Q: What is the target?

A: It is a Flavobacteriales protein annotated as an antibiotic biosynthesis monooxygenase, possibly one domain of it. The site spans a helical stretch and a neighbouring strand.

Q: The target sequence is: MKNLEVIALIKFKAEQVSEILDSLKVLVEESRKEKGCIKYNLIEDIDTEGHFIMSETWESQEALNLHNQTKHFINFVDLVKEKNAEVIVYKGNNKFH

The starting binder, a nanobody numbered sequentially along its chain, is: EVQLQASGGGLVQAGGSLRLSCAASGSGFTVITMAWYRQSPGKERELVAKSGVGGTKYADSVKGRFTISNDAAKNTVDLQMNSLKPEDTAVYYCNALTYTIEGRRITTEDVWGQGTQVTVSS

Predicted complex (target, then binder):
Amino acid sequence: MKNLEVIALIKFKAEQVSEILDSLKVLVEESRKEKGCIKYNLIEDIDTEGHFIMSETWESQEALNLHNQTKHFINFVDLVKEKNAEVIVYKGNNKFH
Amino acid sequence: EVQLQASGGGLVQAGGSLRLSCAASGSGFTVITMAWYRQSPGKERELVAKSGVGGTKYADSVKGRFTISNDAAKNTVDLQMNSLKPEDTAVYYCNALTYTIEGRRITTEDVWGQGTQVTVSS
């Protein structure tokens, strides 16, 4: 079975960053503890404050489905709604590895 | 799509108890919170209690008398209402805050039940 690669584009307003960083840290730390999580890295856009990329690798689609139902992920979705942020998710397979 | 099925309600004397139940059904969604709201004639809909990943909250007017129970695995929420007062008379509405992933976007939605009448007589 092949690993699943995920890229999430996460867009908060610049003025929101200081109030949401702790929540993103919790999301990263708890996601990395999940059995099927291979990689879970938060990348800050150096050109646009408040914009992030979550770079993730999962053992399977099933592992990602379990992640989407975790308390820490649902908490993150609630934060996205509260702050009127935007999240765009891309899923794929590593083509040439 | 998500639908809420609520049950319970009715007429009870002051000091009595009622239990409201609500279940979310459908596919392709995840529940963030479930809640009970109420609306008395001439007043705006108000939160009674909610439960979810952020914890449990109660309106001050019901604290200590009402208990919300959330079963995330079954997508159900119950409201145990004890020591009822005439002031608790209202239409009670179940609510679920849900999310889906549509295309590549995370989308949230508040879903409402039909409402059930609770009447507390003196």

What kind of evidence is there?

A: All structures and binding effects here are computed, not measured in a laboratory. Each step is compared with the incumbent, the best design so far.

Q: The first step is T98I, in the binder's CDR3 loop. What does it do?

A: Thr98 has no steady contact with the target. The edit ranks better and is kept. Ile98 makes no steady contact either, but binder Ile106 gains a backbone hydrogen bond with target Val87. Isoleucine favors extended backbones, so it may help indirectly by settling the loop against the target's strand.

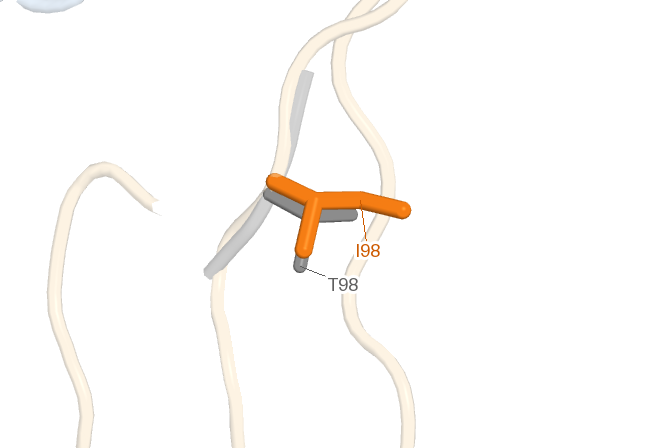
T98I, with no target residue close enough to draw; close-ups show old side chains in gray, new ones in orange and target residues in blue. Each close-up shows one of several predicted models, with close polar atoms joined by dashes; the text follows the consensus of the predictions, so the two can differ.

Q: What about T30I and T33S in CDR1, together with G54S in CDR2?

A: Thr30 hydrogen-bonds to target Gln69 and rests against it and Ile74. Thr33 has no steady contact, and Gly54 grazes target Asn75. Computed binding goes up, and all three edits carry forward. Ile30 loses the hydrogen bond but adds packing with target Asn68, Ser33 stays out of contact, and Ser54 hydrogen-bonds to target Asp78. A hydroxyl suits that carboxylate, though this step cannot assign the credit.

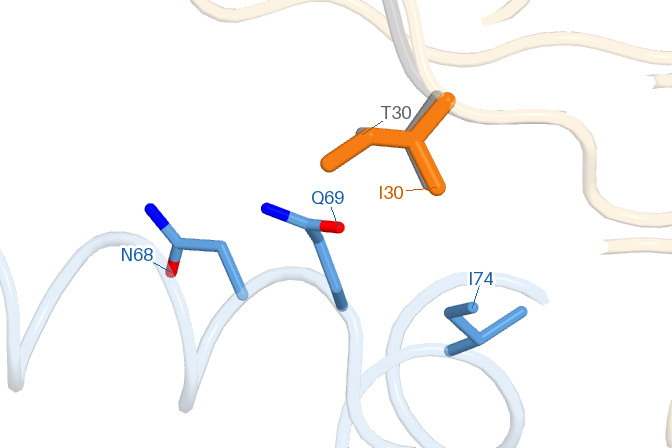
T30I beside target Asn68, Gln69 and Ile74.

Q: How does R104L, in CDR3, fare?

A: Arg104 lies against target Tyr90 and forms a backbone hydrogen bond with Val89. The variant ranks far worse and is dropped. Leu104 keeps both interactions, so the contacts do not explain the loss. Arginine's length or charge may matter beside the aromatic ring.

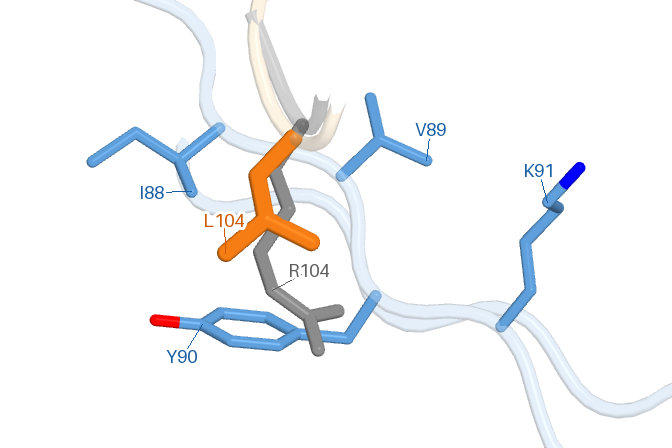
R104L with target Ile88, Val89, Tyr90 and Lys91.

Q: What happens with I101N, in the same loop?

A: Ile101 only brushes target Asn68. The edit is expected to hurt, so isoleucine stays. Asn101 brushes the same residue, while binder Arg105 gains packing with target Glu86. These contacts offer little explanation, though the position may prefer a nonpolar side chain.

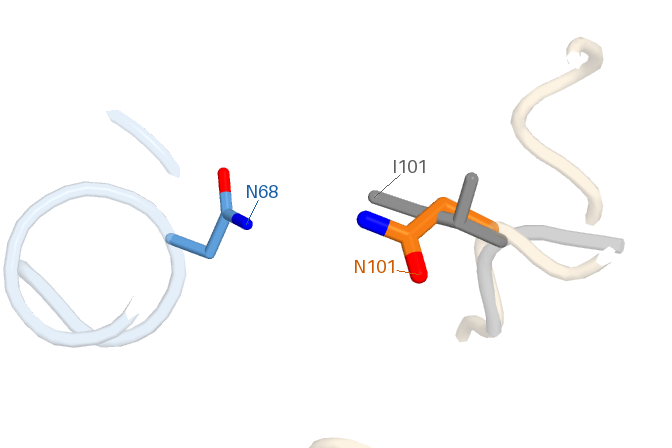
I101N near target Asn68.

Q: And Y99H, also in CDR3?

A: Tyr99 hydrogen-bonds to the backbone of target Asn68 and sits against Phe73 and Val77. Computed binding goes down sharply, and the incumbent stands. The variant has no reliably predicted placement on the target. Histidine is shorter and more polar, and probably cannot both cover the hydrophobic patch and reach that backbone.

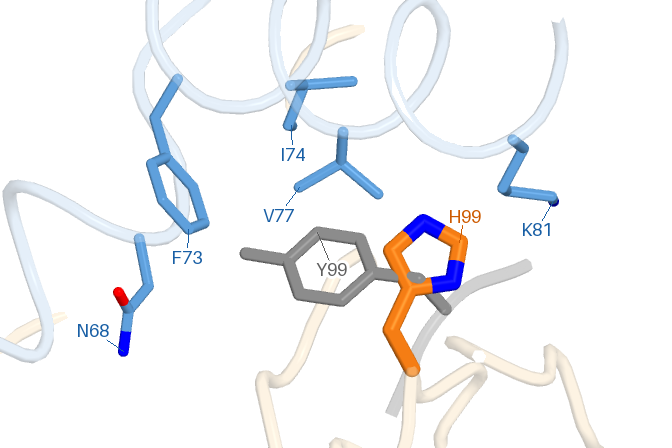
Y99H among target Asn68, Phe73, Ile74, Val77 and Lys81.

Q: Back in CDR2, what does S54I do?

A: Ser54 hydrogen-bonds to target Asp78. The variant is predicted to bind more weakly, so serine remains. Ile54 merely leans on Asp78, and binder Val53 loses its contact with target Asn75. A branched hydrocarbon offers the carboxylate no hydrogen bond and may crowd its own neighbour.

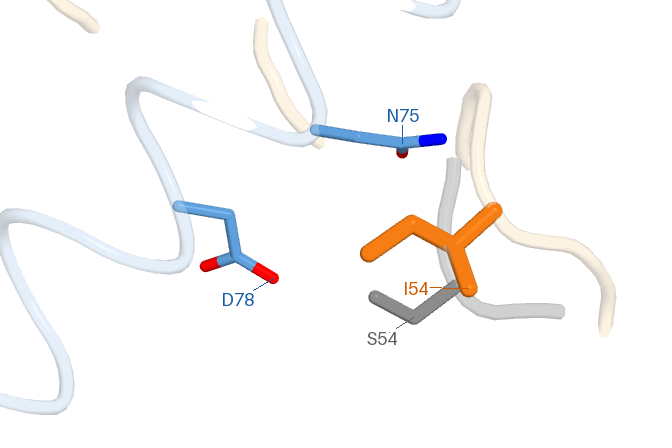
S54I beside target Asn75 and Asp78.

Q: How does Y99D compare with the incumbent?

A: It replaces the tyrosine that links the target's Asn68 backbone with Phe73 and Val77. It ranks far worse and is discarded. No dependable binding arrangement emerges. Like histidine, aspartate probably lacks the reach and nonpolar surface needed here, and it would also bring a charge to a hydrophobic patch.

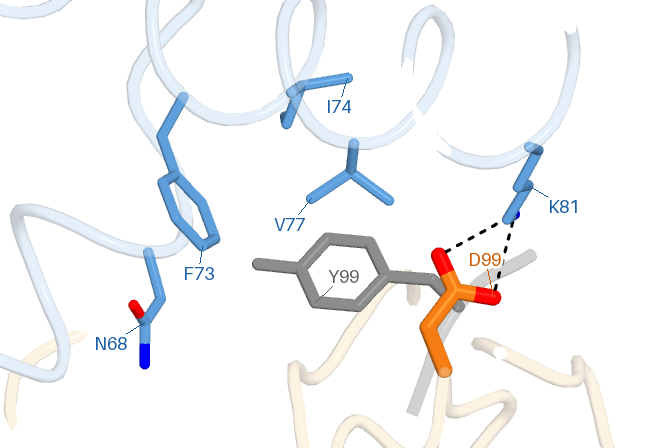
Y99D among target Asn68, Phe73, Ile74, Val77 and Lys81.

Q: What about I101F?

A: Ile101, again, makes only glancing contact with target Asn68. This edit is predicted to be helpful and joins the incumbent. Phe101 packs against both Asn68 and Val89 of the target, and binder Arg104 gains contact with target Ile88. The large ring appears to span a gap between helix and strand that isoleucine and asparagine leave open.

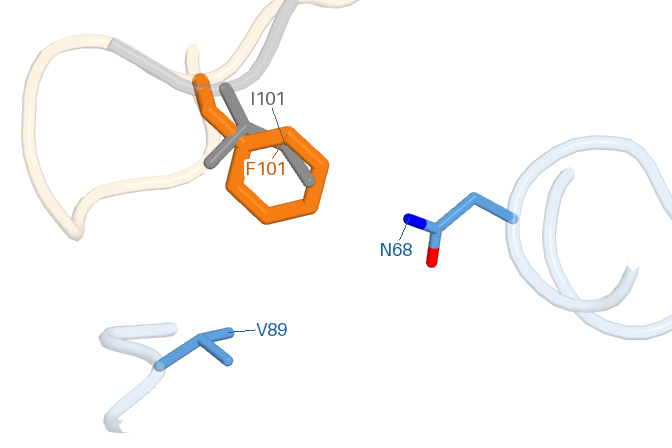
I101F with target Asn68 and Val89.

Q: What follows from I106W, further along CDR3?

A: Ile106 nestles against target Phe73, Val77 and Val87, with a backbone hydrogen bond to Val87. The variant is predicted to bind much more weakly and is set aside. Trp106 adds contact with target Phe76, but the hydrogen bond disappears and the binder shifts.

In CDR1, Ile30 leaves target Gln69 and Ile74 for Phe73, and Ile32 loses target Asp78. The binder's framework residues Asn70 and Ala72 now meet Gln69. Tryptophan seems too bulky to fit without displacing the rest of the interface.

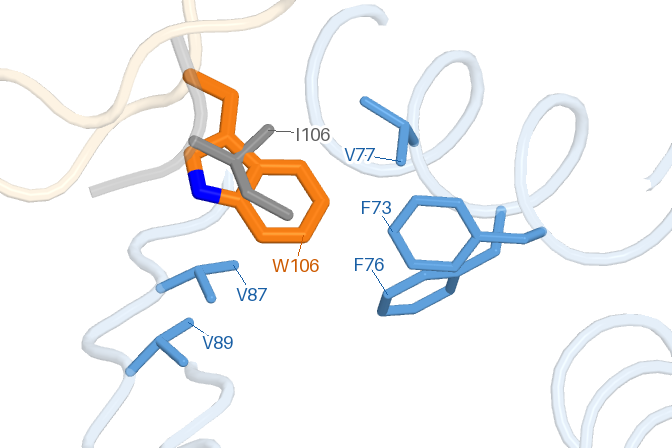
I106W with target Phe73, Phe76, Val77, Val87 and Val89.

Q: What is the effect of V31T, in CDR1?

A: Val31 scarcely touches target Ile74. The edit is predicted to be harmless, but brings no gain and is not adopted. Thr31 is just as peripheral, which probably explains why a similarly shaped polar residue is tolerated.

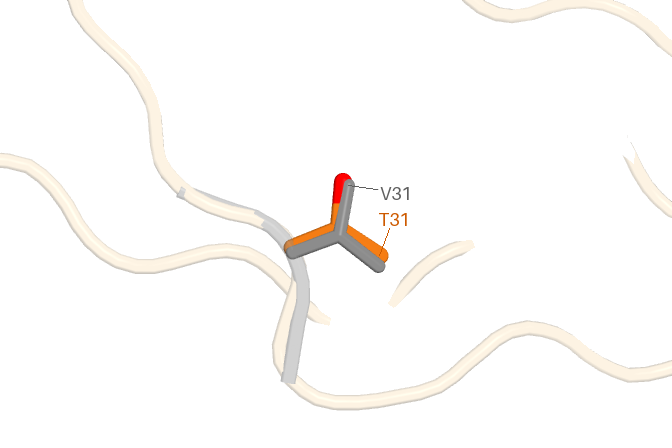
V31T, with no target residue close enough to draw.

Q: How do V53L, F101H and R105A fare together?

A: In CDR2, Val53 fits against target Lys71, Ile74 and Asn75. Phe101 contacts target Asn68 and Val89, and Arg105 skims Glu86, Val87 and Ile88. Computed binding goes down steeply, and none of the edits is kept. The complex cannot be modelled with confidence. Altered shape at 53, added polarity at 101 and lost charge at 105 could each contribute.

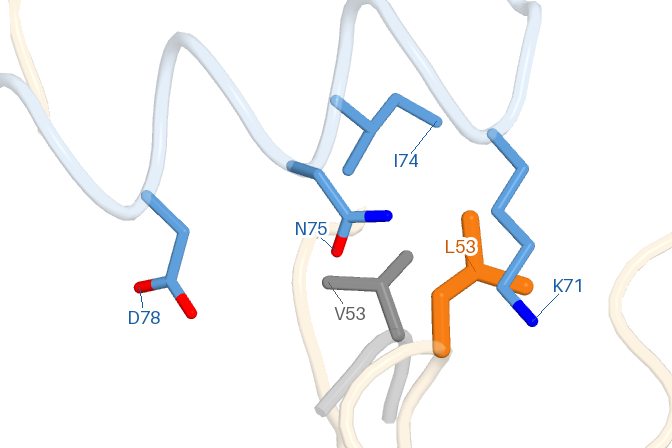
V53L, laid onto the incumbent's pose, with target Lys71, Ile74, Asn75 and Asp78.

Q: What does the reversion I30T show?

A: Ile30 touches target Asn68, Gln69 and Ile74. The variant ranks about the same, so Ile30 stays. Thr30 gives up Asn68 and regains the hydrogen bond to Gln69, apparently an even trade. This suggests that the earlier three-edit gain owes more to Ser54 or Ser33, and only Ser54 contacts the target.

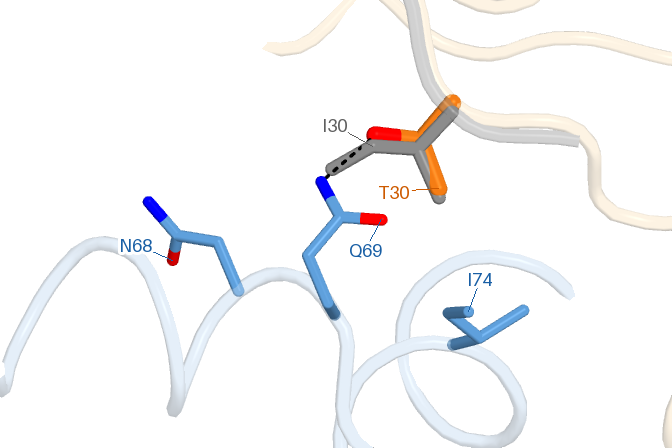
I30T beside target Asn68, Gln69 and Ile74.

Q: And F101V?

A: Phe101 bridges target Asn68 and Val89. The edit is predicted to be harmful, and phenylalanine is retained. Val101 has no steady contact, and binder Arg104 loses target Ile88, although binder Ile106 picks up Val89. Taken with isoleucine and asparagine, this suggests that the position needs size and reach as well as nonpolar character.

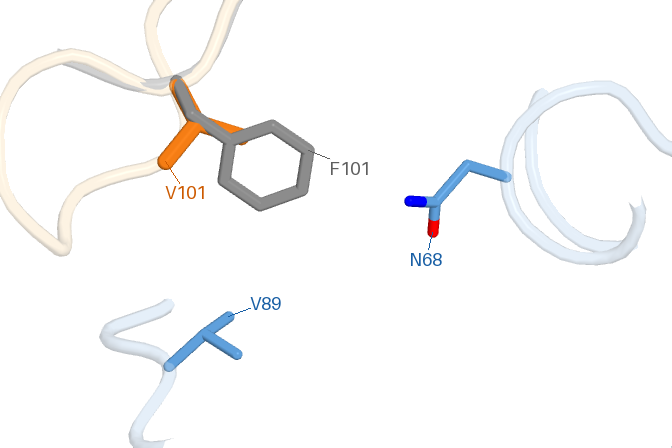
F101V with target Asn68 and Val89.

Q: What about I32L in CDR1, with L97F and T108S in CDR3?

A: Ile32 rests on target Ile74 and Asp78, while Leu97 and Thr108 both lie against target Lys81. The combination ranks far worse, leaving the incumbent unchanged. Its position on the target is uncertain. The edits respectively move a branch, add a ring and remove a methyl group, which may spoil a close fit along the helix, but none can be blamed individually.

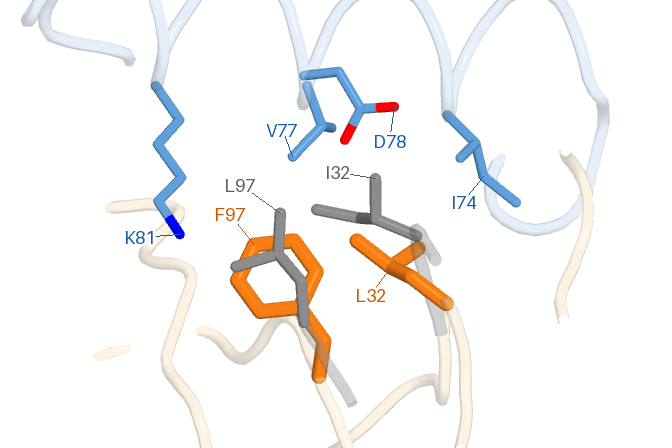
I32L and L97F with target Ile74, Val77, Asp78 and Lys81.

Q: How does a step combining Y99Q, F101M and R104Q turn out?

A: Tyr99 engages target Asn68, Phe73 and Val77, and Phe101 meets Asn68 and Val89. Arg104 lies along target Ile88 and Tyr90, its backbone bonded to Val89. These edits together are expected to hurt greatly and are rejected. The prediction gives no trustworthy docking. Single replacements at each position also lower computed binding, so the loss may well be shared.

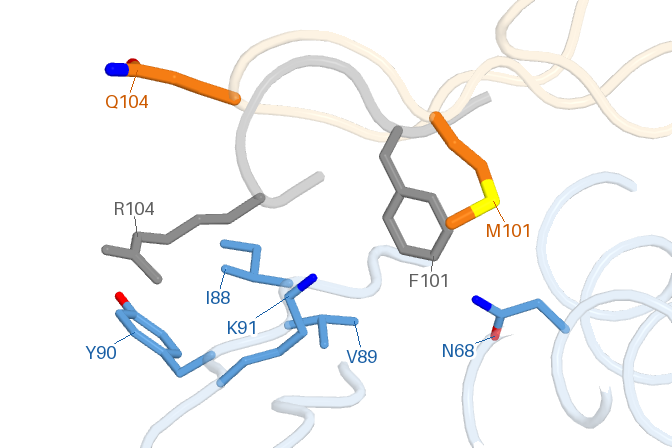
F101M and R104Q, laid onto the incumbent's pose, with target Asn68, Ile88, Val89, Tyr90 and Lys91.

Q: What does R105K do?

A: Arg105 has only light contact with target Glu86, Val87 and Ile88. Computed binding is essentially unchanged, and arginine stays. Lys105 settles against Glu86 and forms a salt bridge with it. Both residues are positive, and an exposed ion pair may add little because water competes for the charges.

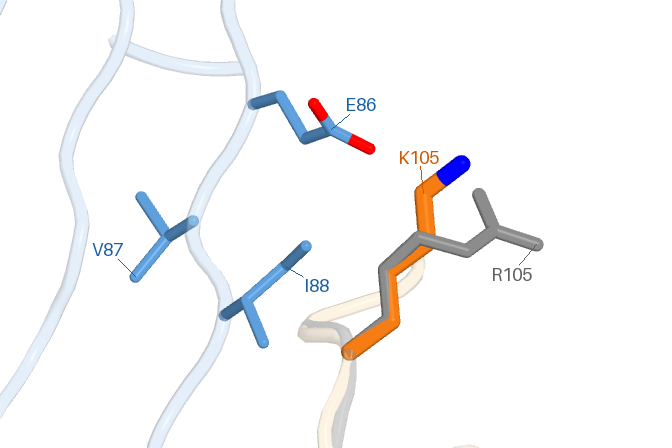
R105K beside target Glu86, Val87 and Ile88.

Q: And T108E?

A: Thr108 sits against target Lys81. The variant is predicted to bind far more weakly and is not kept. Glu108 forms a salt bridge with Lys81, but the binder shifts much as it does with Trp106. Binder Ile30 trades target Gln69 and Ile74 for Phe73, Ile32 loses target Asp78, and framework Asn70 and Ala72 meet Gln69. The ion pair apparently fails to make up for the disturbed fit.

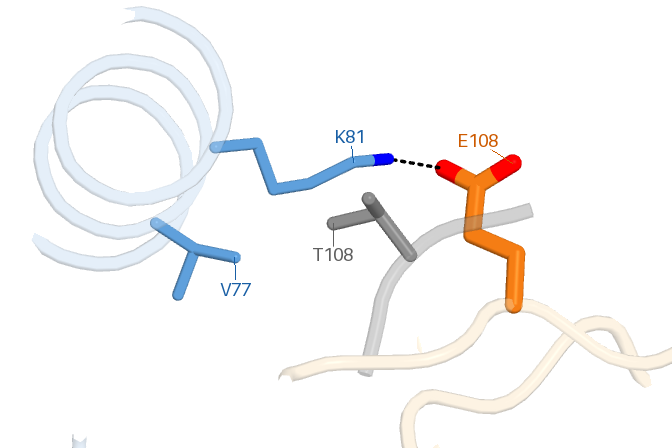
T108E with target Val77 and Lys81.

Q: Which design is best overall?

A: The one carrying T30I, T33S, G54S, T98I and I101F. It ranks far better than the start, and its interface is predicted with confidence. Its sequence is: EVQLQASGGGLVQAGGSLRLSCAASGSGFIVISMAWYRQSPGKERELVAKSGVSGTKYADSVKGRFTISNDAAKNTVDLQMNSLKPEDTAVYYCNALIYTFEGRRITTEDVWGQGTQVTVSS

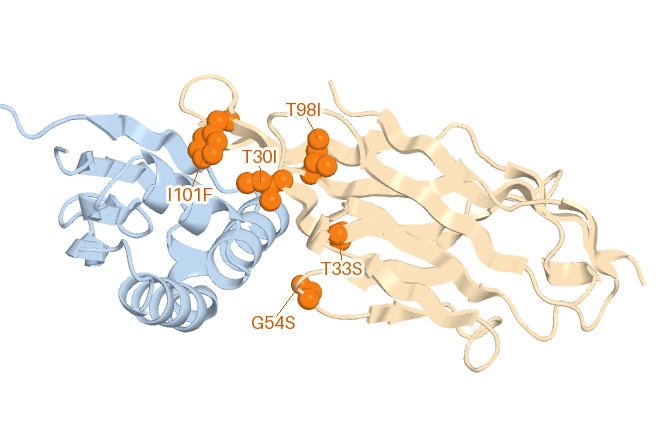
The final complex, with the target in pale blue, the binder in pale orange and side chains that differ from the start as orange spheres.

Q: So what does this target want from a binder?

A: The predictions favor a CDR3 that joins the target's helical surface to its strand. Tyr99 covers target Phe73 and Val77 while bonding to the Asn68 backbone, and a large nonpolar ring at 101 spans target Asn68 and Val89. Binder Arg104 and Ile106 pair through their backbones with target Val89 and Val87. Arginine is preferred over leucine at 104, and a moderately sized hydrophobic side chain suits 106. Ile98 seems to support this loop indirectly.

Along the helix, the favored design has a small hydrogen-bond donor at 54 facing target Asp78. It keeps Ile32 and Val53 around target Ile74, and Leu97 and Thr108 against target Lys81, although the needs of 32, 53 and 97 are not tested singly. Threonine is tolerated at 30 and 31, as is lysine at 105.

The predictions argue against shorter polar residues at 99, smaller ones at 101, isoleucine at 54, tryptophan at 106 and glutamate at 108. Here they favor preserving the overall fit over adding a contact or salt bridge that shifts the binder.